A methionine on a helix of the target, a DUF1694 domain-containing protein from Bacillaceae, sits in the middle of the site considered here. The helix leads through a short loop into a strand, so a binder meets both side chains to pack against and backbone to pair with. Our binder is a nanobody of 122 residues.

Target sequence: MARDVNEVLEHAIRGGLETKPAERRIFLTTIAERLHLALTINQVRSNVIYSEVERALKAKPNIQMFINGQLAYSDYNEYVKLAMINNIPYTVVSATTDTPFGLVIANQNMPVETNHPYIEDDIHKQDIERY

Starting nanobody: QVQLQESGGGLVQAGGSLRLSCAASGNIPSDSLMGWYRQAPGKEREFVAGILRDGSTLYADSVKGRFTISRDNAKNTVYLQMNSLKPEDTAVYYCAVYAPRPSDRYYYYPYWGQGTQVTVSS

Structure prediction before any mutation:
């Protein structure tokens, strides 16, 4: 299937979506240029709390967090605690399987300097391959 | 729309106690998150305490062991019991509720109260 996120985006575009609608579907309503961090579904479900999330939530101003509604509250509640501590709004978007991503942290309206907003551990790689 | 009404602030001697209350009105979903923040003059608003959807609580390190957050869901009210108060606790205390908007039940944004002043004199 997909070997990396660029192939995930190519599949969305080949499905008839233009570039920005494809990004919004994959990145839980936001676009790639705004991403500070994106975690895959099973990265969020894991027992590991990714410290990179707190760093991204502190990249104020104008940070927001998106959560894939496919996840149960117990999967993401630790990240909601971090958003609350840092006074960051968040959205639980409608459940979707059209993306490998479960949690995204992004600037609300401006591009960011982040080049690689992913943590490419084994969980990430497996989720991308299985997508 | 959520409206928040805070009470319980005032002037207190160091070592004393205060209990803040925040009554929320309007439709408050059961999955709402409630908390307290504070802002001293010239400083950024900082997190104090929160109570999450599952009833678990969290506290800023500076208040652990001295402050207790609790919630009465029947009254839509959150409380902050503040014990062993110190002069550095002097601030305007704000109640916040993370609740979905009526127009977008998935968007959680903090609604703020007007604040209540707490002044701790030495």
């Amino acid at each position: 299937m997909a070997r990396d996120v660029n192939e995930v985006l190519e599949h969305a575009i080949r499905g008839g979506l233009e570039t920005k609608p494809a990004e919004r579907r994959i990145f839980l309503t936001t676009i790639a240029e705004r991403l500070h961090l994106a975690l895959t579904i099973n990265q969020v479900r894991s027992n590991v709390i990714y410290s990179e999330v707190e760093r991204a939530l502190k990249a104020k101003p104008n940070i927001q967090m998106f959560i894939n509604g496919q996840l149960a509250y117990s999967d993401y509640n630790e990240y909601v605690k971090l958003a609350m501590i840092n006074n960051i709004p968040y959205t639980v978007v409608s459940a979707t399987t059209d993306t490998p991503f479960g949690l995204v942290i992004a600037n609300q309206n401006m591009p960011v300097e982040t080049n690689h907003p992913y943590i490419e551990d084994d969980i990430h790689k497996q989720d991308i391959e299985r997508y | 729309q959520v409206q928040l009404q805070e009470s319980g602030g005032g002037l207190v001697q160091a070592g004393g106690s205060l209990r803040l209350s925040c009554a929320a009105s309007g439709n408050i979903p059961s999955d709402s998150l409630m908390g307290w923040y504070r802002q001293a003059p010239g400083k950024e608003r900082e997190f104090v305490a929160g109570i999450l959807r599952d009833g678990s609580t969290l506290y800023a390190d500076s208040v652990k062991g001295r402050f207790t957050i609790s919630r009465d869901n029947a009254k839509n009210t959150v409380y902050l019991q503040m014990n062993s108060l110190k002069p550095e606790d002097t601030a305007v205390y704000y109640c916040a509720v993370y609740a979905p908007r009526p127009s977008d039940r998935y968007y959680y944004y903090p609604y703020w109260g007007q604040g209540t002043q707490v002044t701790v004199s030495s």

All structures and outcomes here are computed, and none has been tested by experiment. Numbering is sequential along each chain and follows no antibody scheme.

At the start, the binder's CDR2 lies along the target's helical residues Y73, K81 and I85, while CDR3 follows the strand at Y90 and V92. The central methionine, M84, meets the binder's L33, Y37 and Y98. Each variant is made from the best design so far, called the parent. Changes are always in the binder.

We begin with L33Y/S56L. In CDR1, L33 packs against the target's M84 and Y90, and in CDR2, S56 grazes K81. The pair is expected to weaken binding greatly. No reliable pose emerges, and the parent stays. Both side chains grow, so crowding is plausible, though either could be responsible.

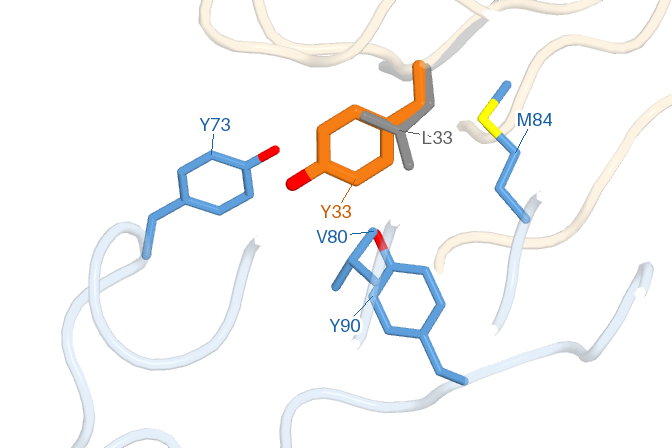
L33Y overlaid on the parent's pose near Y73, V80, M84 and Y90, with the old side chain gray, the new one orange and target residues blue. Here and below, any dashes link polar atoms that lie close in one sampled model; only those that persist from model to model count as bonds in the text.

G50F/R53E alters CDR2, where G50 just reaches the target's M84 and R53 rests on Y73. As a result, predicted affinity falls sharply, and the complex cannot be placed with confidence. A ring may not fit where glycine was, or the charge reversal may be costly.

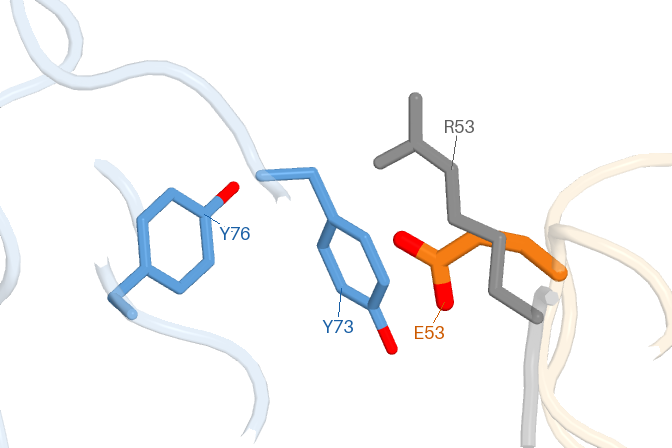
R53E beside the target's Y73 and Y76.

R53I/Y98V/Y108L replaces the arginine on Y73 and two CDR3 tyrosines. Y98 packs on the target's M84 and Y90 and hydrogen-bonds to N87 and the I88 backbone, while Y108 packs on Y90 and pairs with its backbone. Modelled binding comes out far weaker than the parent's, without a dependable pose. Smaller aliphatic side chains probably cover this surface less well than the rings.

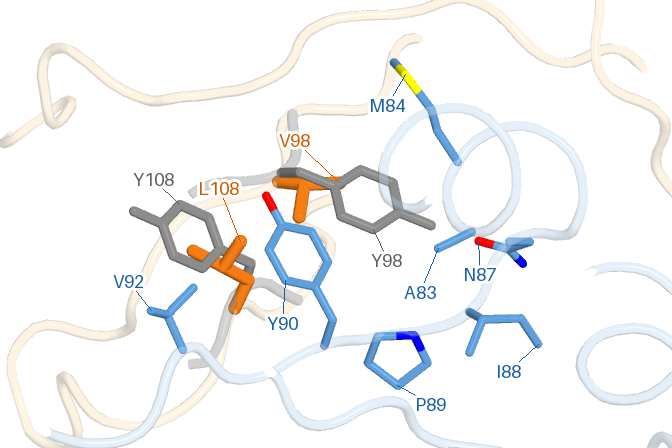
Y98V/Y108L overlaid on the parent's pose near the target's M84, N87, I88 and Y90.

Y108F/P110Q changes that partner of the target's Y90 along with a proline lying lightly against N87 and P89. Calculations indicate that this strongly disfavors complex formation, and the pose is uncertain. Phenylalanine can make the same backbone bond, so the known contacts offer little explanation. The lost hydroxyl or a looser CDR3 could matter.

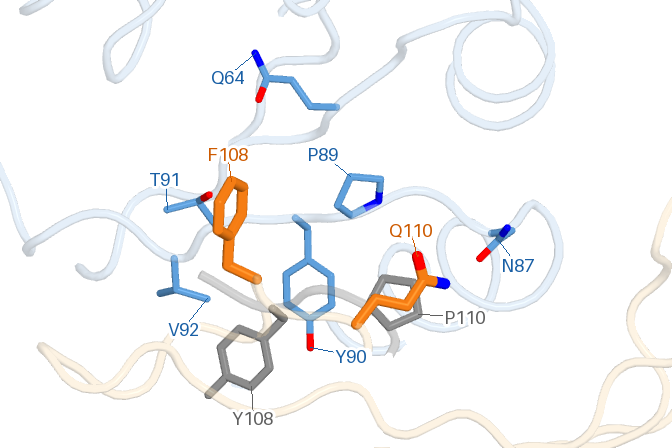
Y108F/P110Q overlaid on the parent's pose near the target's N87, P89 and Y90.

R53I/Y98F again changes the residue on the target's Y73, and removes the hydroxyl from the tyrosine that bonds to N87 and I88. The binder is predicted to be about as potent as the parent, which is kept. I53 only brushes Y73, and F98 packs on M84 and N87 without the hydrogen bonds. Those bonds seem dispensable, and suspicion for the earlier triple change shifts toward Y98V or Y108L.

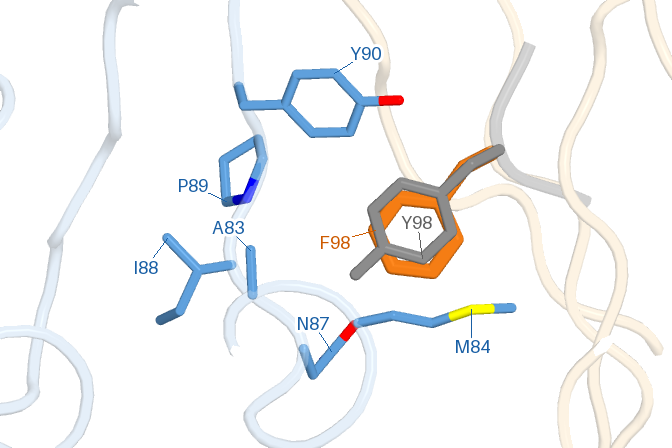
Y98F with the target's M84, N87, I88 and Y90.

In L58F/Y107I, the CDR2 leucine lies on the target's K81 and I85, and the CDR3 tyrosine on P89. The changes are expected to improve binding, and this variant becomes the parent. F58 keeps the leucine's contacts and adds M84, while I107 packs on T91. The binder's Y98 gains a hydrogen bond to the A83 backbone, and Y106 leaves V92 to bond with T91. A broader nonpolar surface against the helix may help, although CDR3 shifts too.

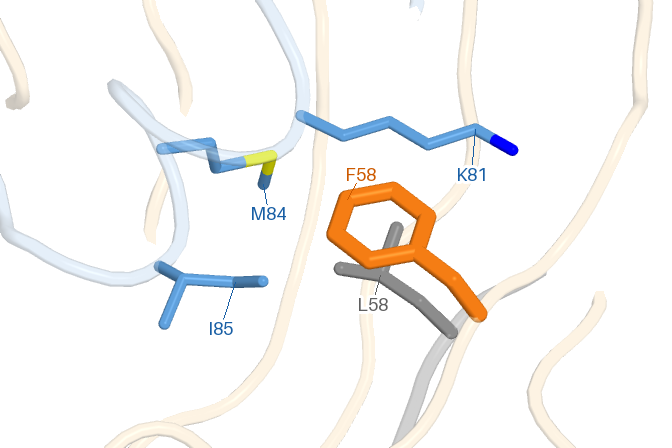
L58F with the target's K81, M84 and I85.

L33F/F58L puts a ring in place of the leucine on the target's M84 and Y90, and takes away the ring on K81, M84 and I85. Predicted affinity decreases, so the parent stands. F33 adds V80 and the binder's L52 reaches M84, but L58 has no hold on that methionine. This fits a preference for phenylalanine at 58, though bulk at 33 could also hurt.

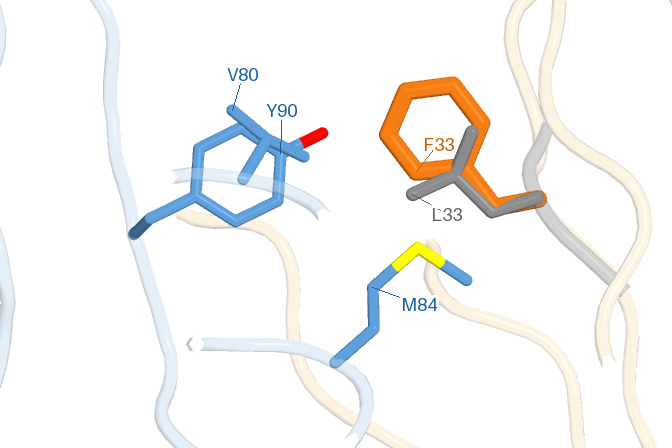
L33F with the target's V80, M84 and Y90, the parent overlaid on the new pose.

Y98L/Y109I replaces two CDR3 rings. Y98 now packs on the target's M84, I88 and Y90 and bonds to the backbone of A83 and I88, while Y109 rests on P89. Computed binding is much weaker than the parent's, and no convincing pose forms. As with valine, leucine may be a poor substitute for a flat ring at 98, but Y109I could share the blame.

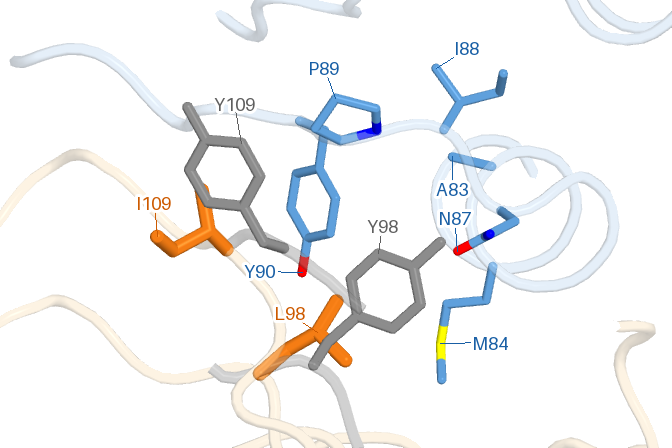
Y98L/Y109I with the target's M84, I88, P89 and Y90.

D54I/F58M changes an aspartate against the target's Y73 and the phenylalanine spanning K81, M84 and I85. In the calculations, this heavily disfavors the complex and leaves its geometry unresolved. Flexible methionine may cover the helix less well than a ring, or β-branched isoleucine may strain the CDR2 turn.

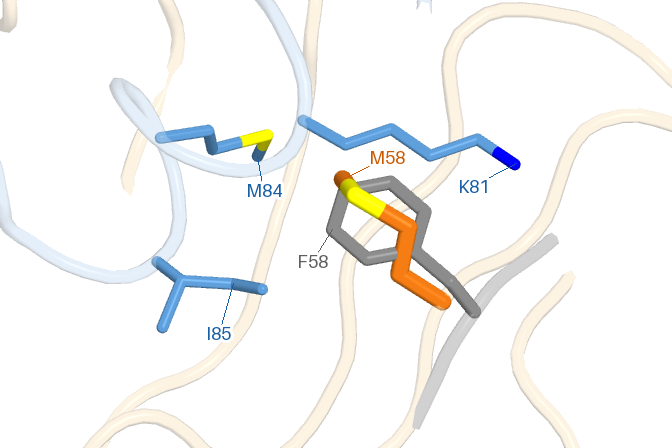
F58M overlaid on the parent's pose near the target's K81, M84 and I85.

Y106G/I107L acts at the target's T91, to which Y106 bonds through its backbone and against which I107 packs. It may make the binder more potent, by prediction, and is carried forward. G106 restores backbone pairing with V92, L107 only skims Y90 and T91, and the binder's Y98 stops packing on I88. Along this strand, backbone alignment seems to count for more than side-chain bulk.

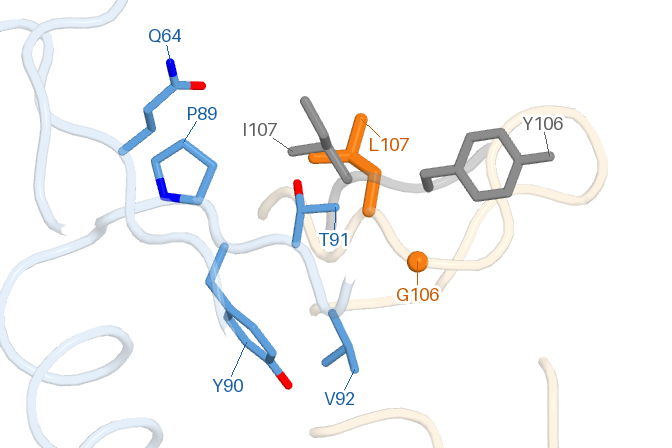
Y106G/I107L with the target's Y90, T91 and V92.

R53E/Y98N/L107W changes the arginine on the target's Y73, the tyrosine that packs on M84 and Y90 and bonds to I88, and the leucine skimming the strand. The combination is expected to weaken binding severely, and gives no trustworthy pose. Small, polar asparagine probably suits the nonpolar patch poorly, though the glutamate and tryptophan are suspects too.

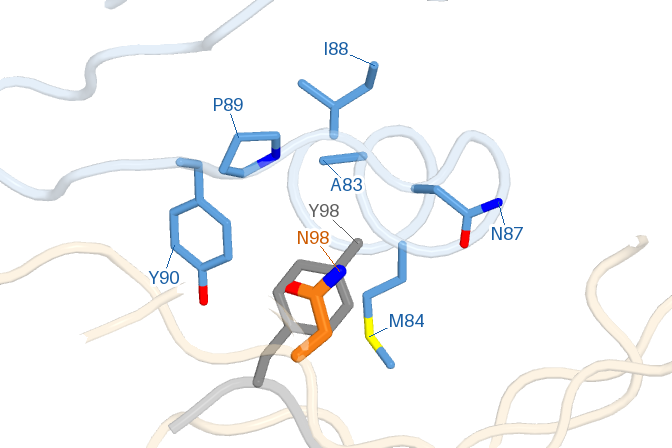
Y98N overlaid on the parent's pose near the target's M84, I88 and Y90.

L33P/R105P replaces the leucine on the target's M84 and Y90 and a CDR3 arginine with no stable target contact. Predicted affinity rises, giving a new parent. P33 packs on M84 alone, P105 stays clear of the target, and the binder's L52 picks up N77. Proline restricts the backbone, so either change might hold a loop nearer its bound shape.

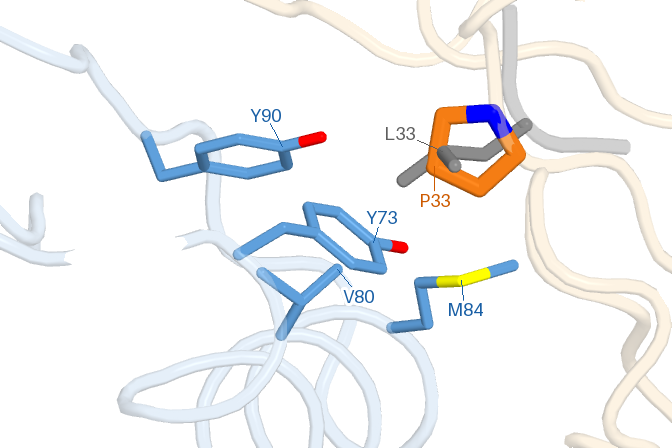
L33P with the target's V80, M84 and Y90.

Y98F/R101P changes the tyrosine that packs on the target's M84 and Y90 and bonds to I88, plus another arginine without a lasting contact. Modelled binding comes out stronger than the parent's, and both changes are kept. F98 retains the packing without the hydrogen bond, P101 makes no steady contact, and the binder's P110 settles on P89. Since Y98F appeared earlier in a neutral pair, the gain may come from a stiffer CDR3, but neither change is tested alone.

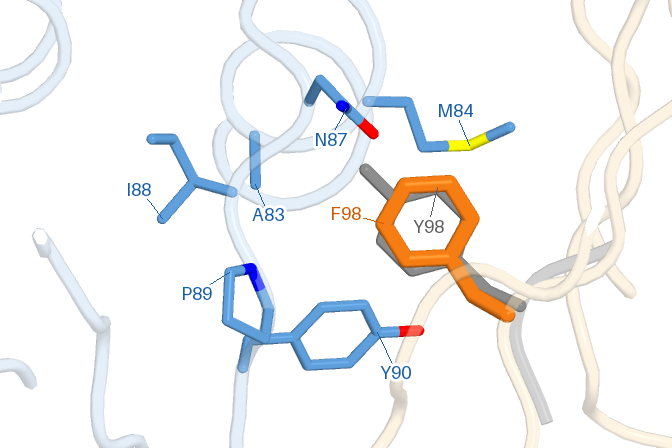
Y98F with the target's M84, I88 and Y90.

P33L/S56R returns leucine in place of the proline on the target's M84 and lengthens the serine that grazes K81. Calculations show complex formation to be strongly disfavored, so the parent remains. Yet L33 packs on V80, M84 and Y90, and R56 forms a hydrogen bond to N77 and a salt bridge with E78. The binder's R53 and D54 also gain contacts with Y73, and F98 with N87, while L52 loses N77. These contacts do not explain the drop, and a richer interface need not be a better one.

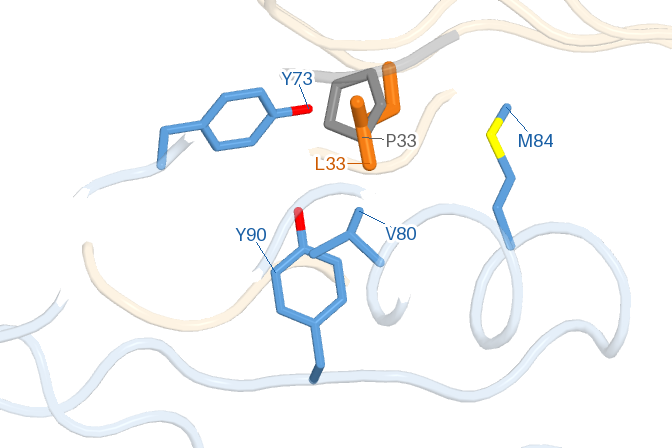
P33L with the target's V80, M84 and Y90.

In P29S/D54L/S103D, only D54 touches the target with any regularity, lightly at Y73 and N77. The changes are predicted to make the binder more potent than the parent, and they are adopted. None of the new residues holds a steady contact, and the binder's L52 lets go of N77. Any benefit is presumably indirect, perhaps through loop shape.

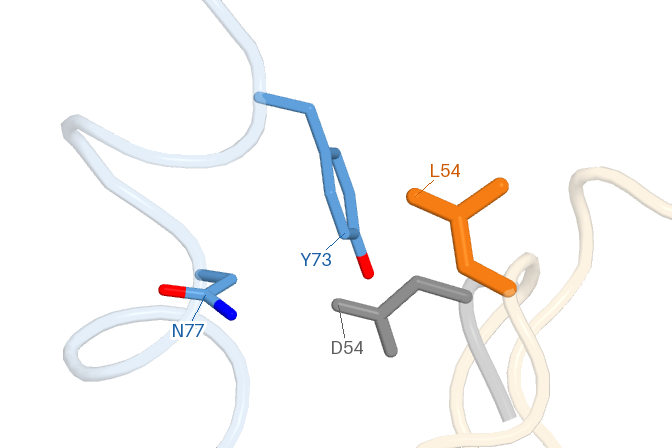
D54L with the target's Y73 and N77.

This last variant is the best overall, with a confidently modelled interface and predicted binding far better than the start's. It carries P29S/L33P/D54L/L58F/Y98F/R101P/S103D/R105P/Y106G/Y107L.

Final nanobody: QVQLQESGGGLVQAGGSLRLSCAASGNISSDSPMGWYRQAPGKEREFVAGILRLGSTFYADSVKGRFTISRDNAKNTVYLQMNSLKPEDTAVYYCAVFAPPPDDPGLYYPYWGQGTQVTVSS

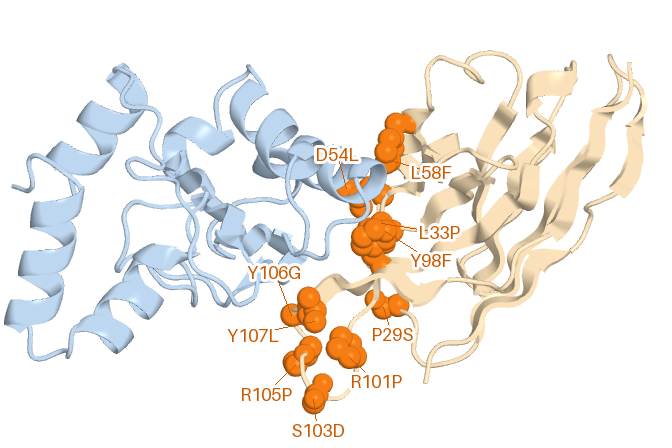
The final complex, with the target pale blue, the binder pale orange and side chains that differ from the start as orange spheres.

The predictions favor a binder that surrounds the target's M84 with nonpolar side chains: a compact proline at 33, a phenylalanine at 58 that also covers K81 and I85, and an aromatic ring at 98 that reaches Y90 and needs no hydroxyl. Along the strand they favor backbone pairing, from G106 to the target's V92 and from Y108 to Y90. Around this core, the binder's L52 rests on K81, R53 on Y73 and P110 on N87 and P89. The framework, never varied here, contributes Y37 bonded to the M84 backbone, F47 on I85 and W112 on N87. Prolines at 101 and 105 appear welcome away from the contact surface.

The predictions argue against losing the ring at 58 or 98, replacing Y108, Y109 or P110, enlarging G50 or S56, and placing a ring at 33, glutamate at 53 or tryptophan at 107. Because every change came with at least one other, these are leanings drawn from combinations.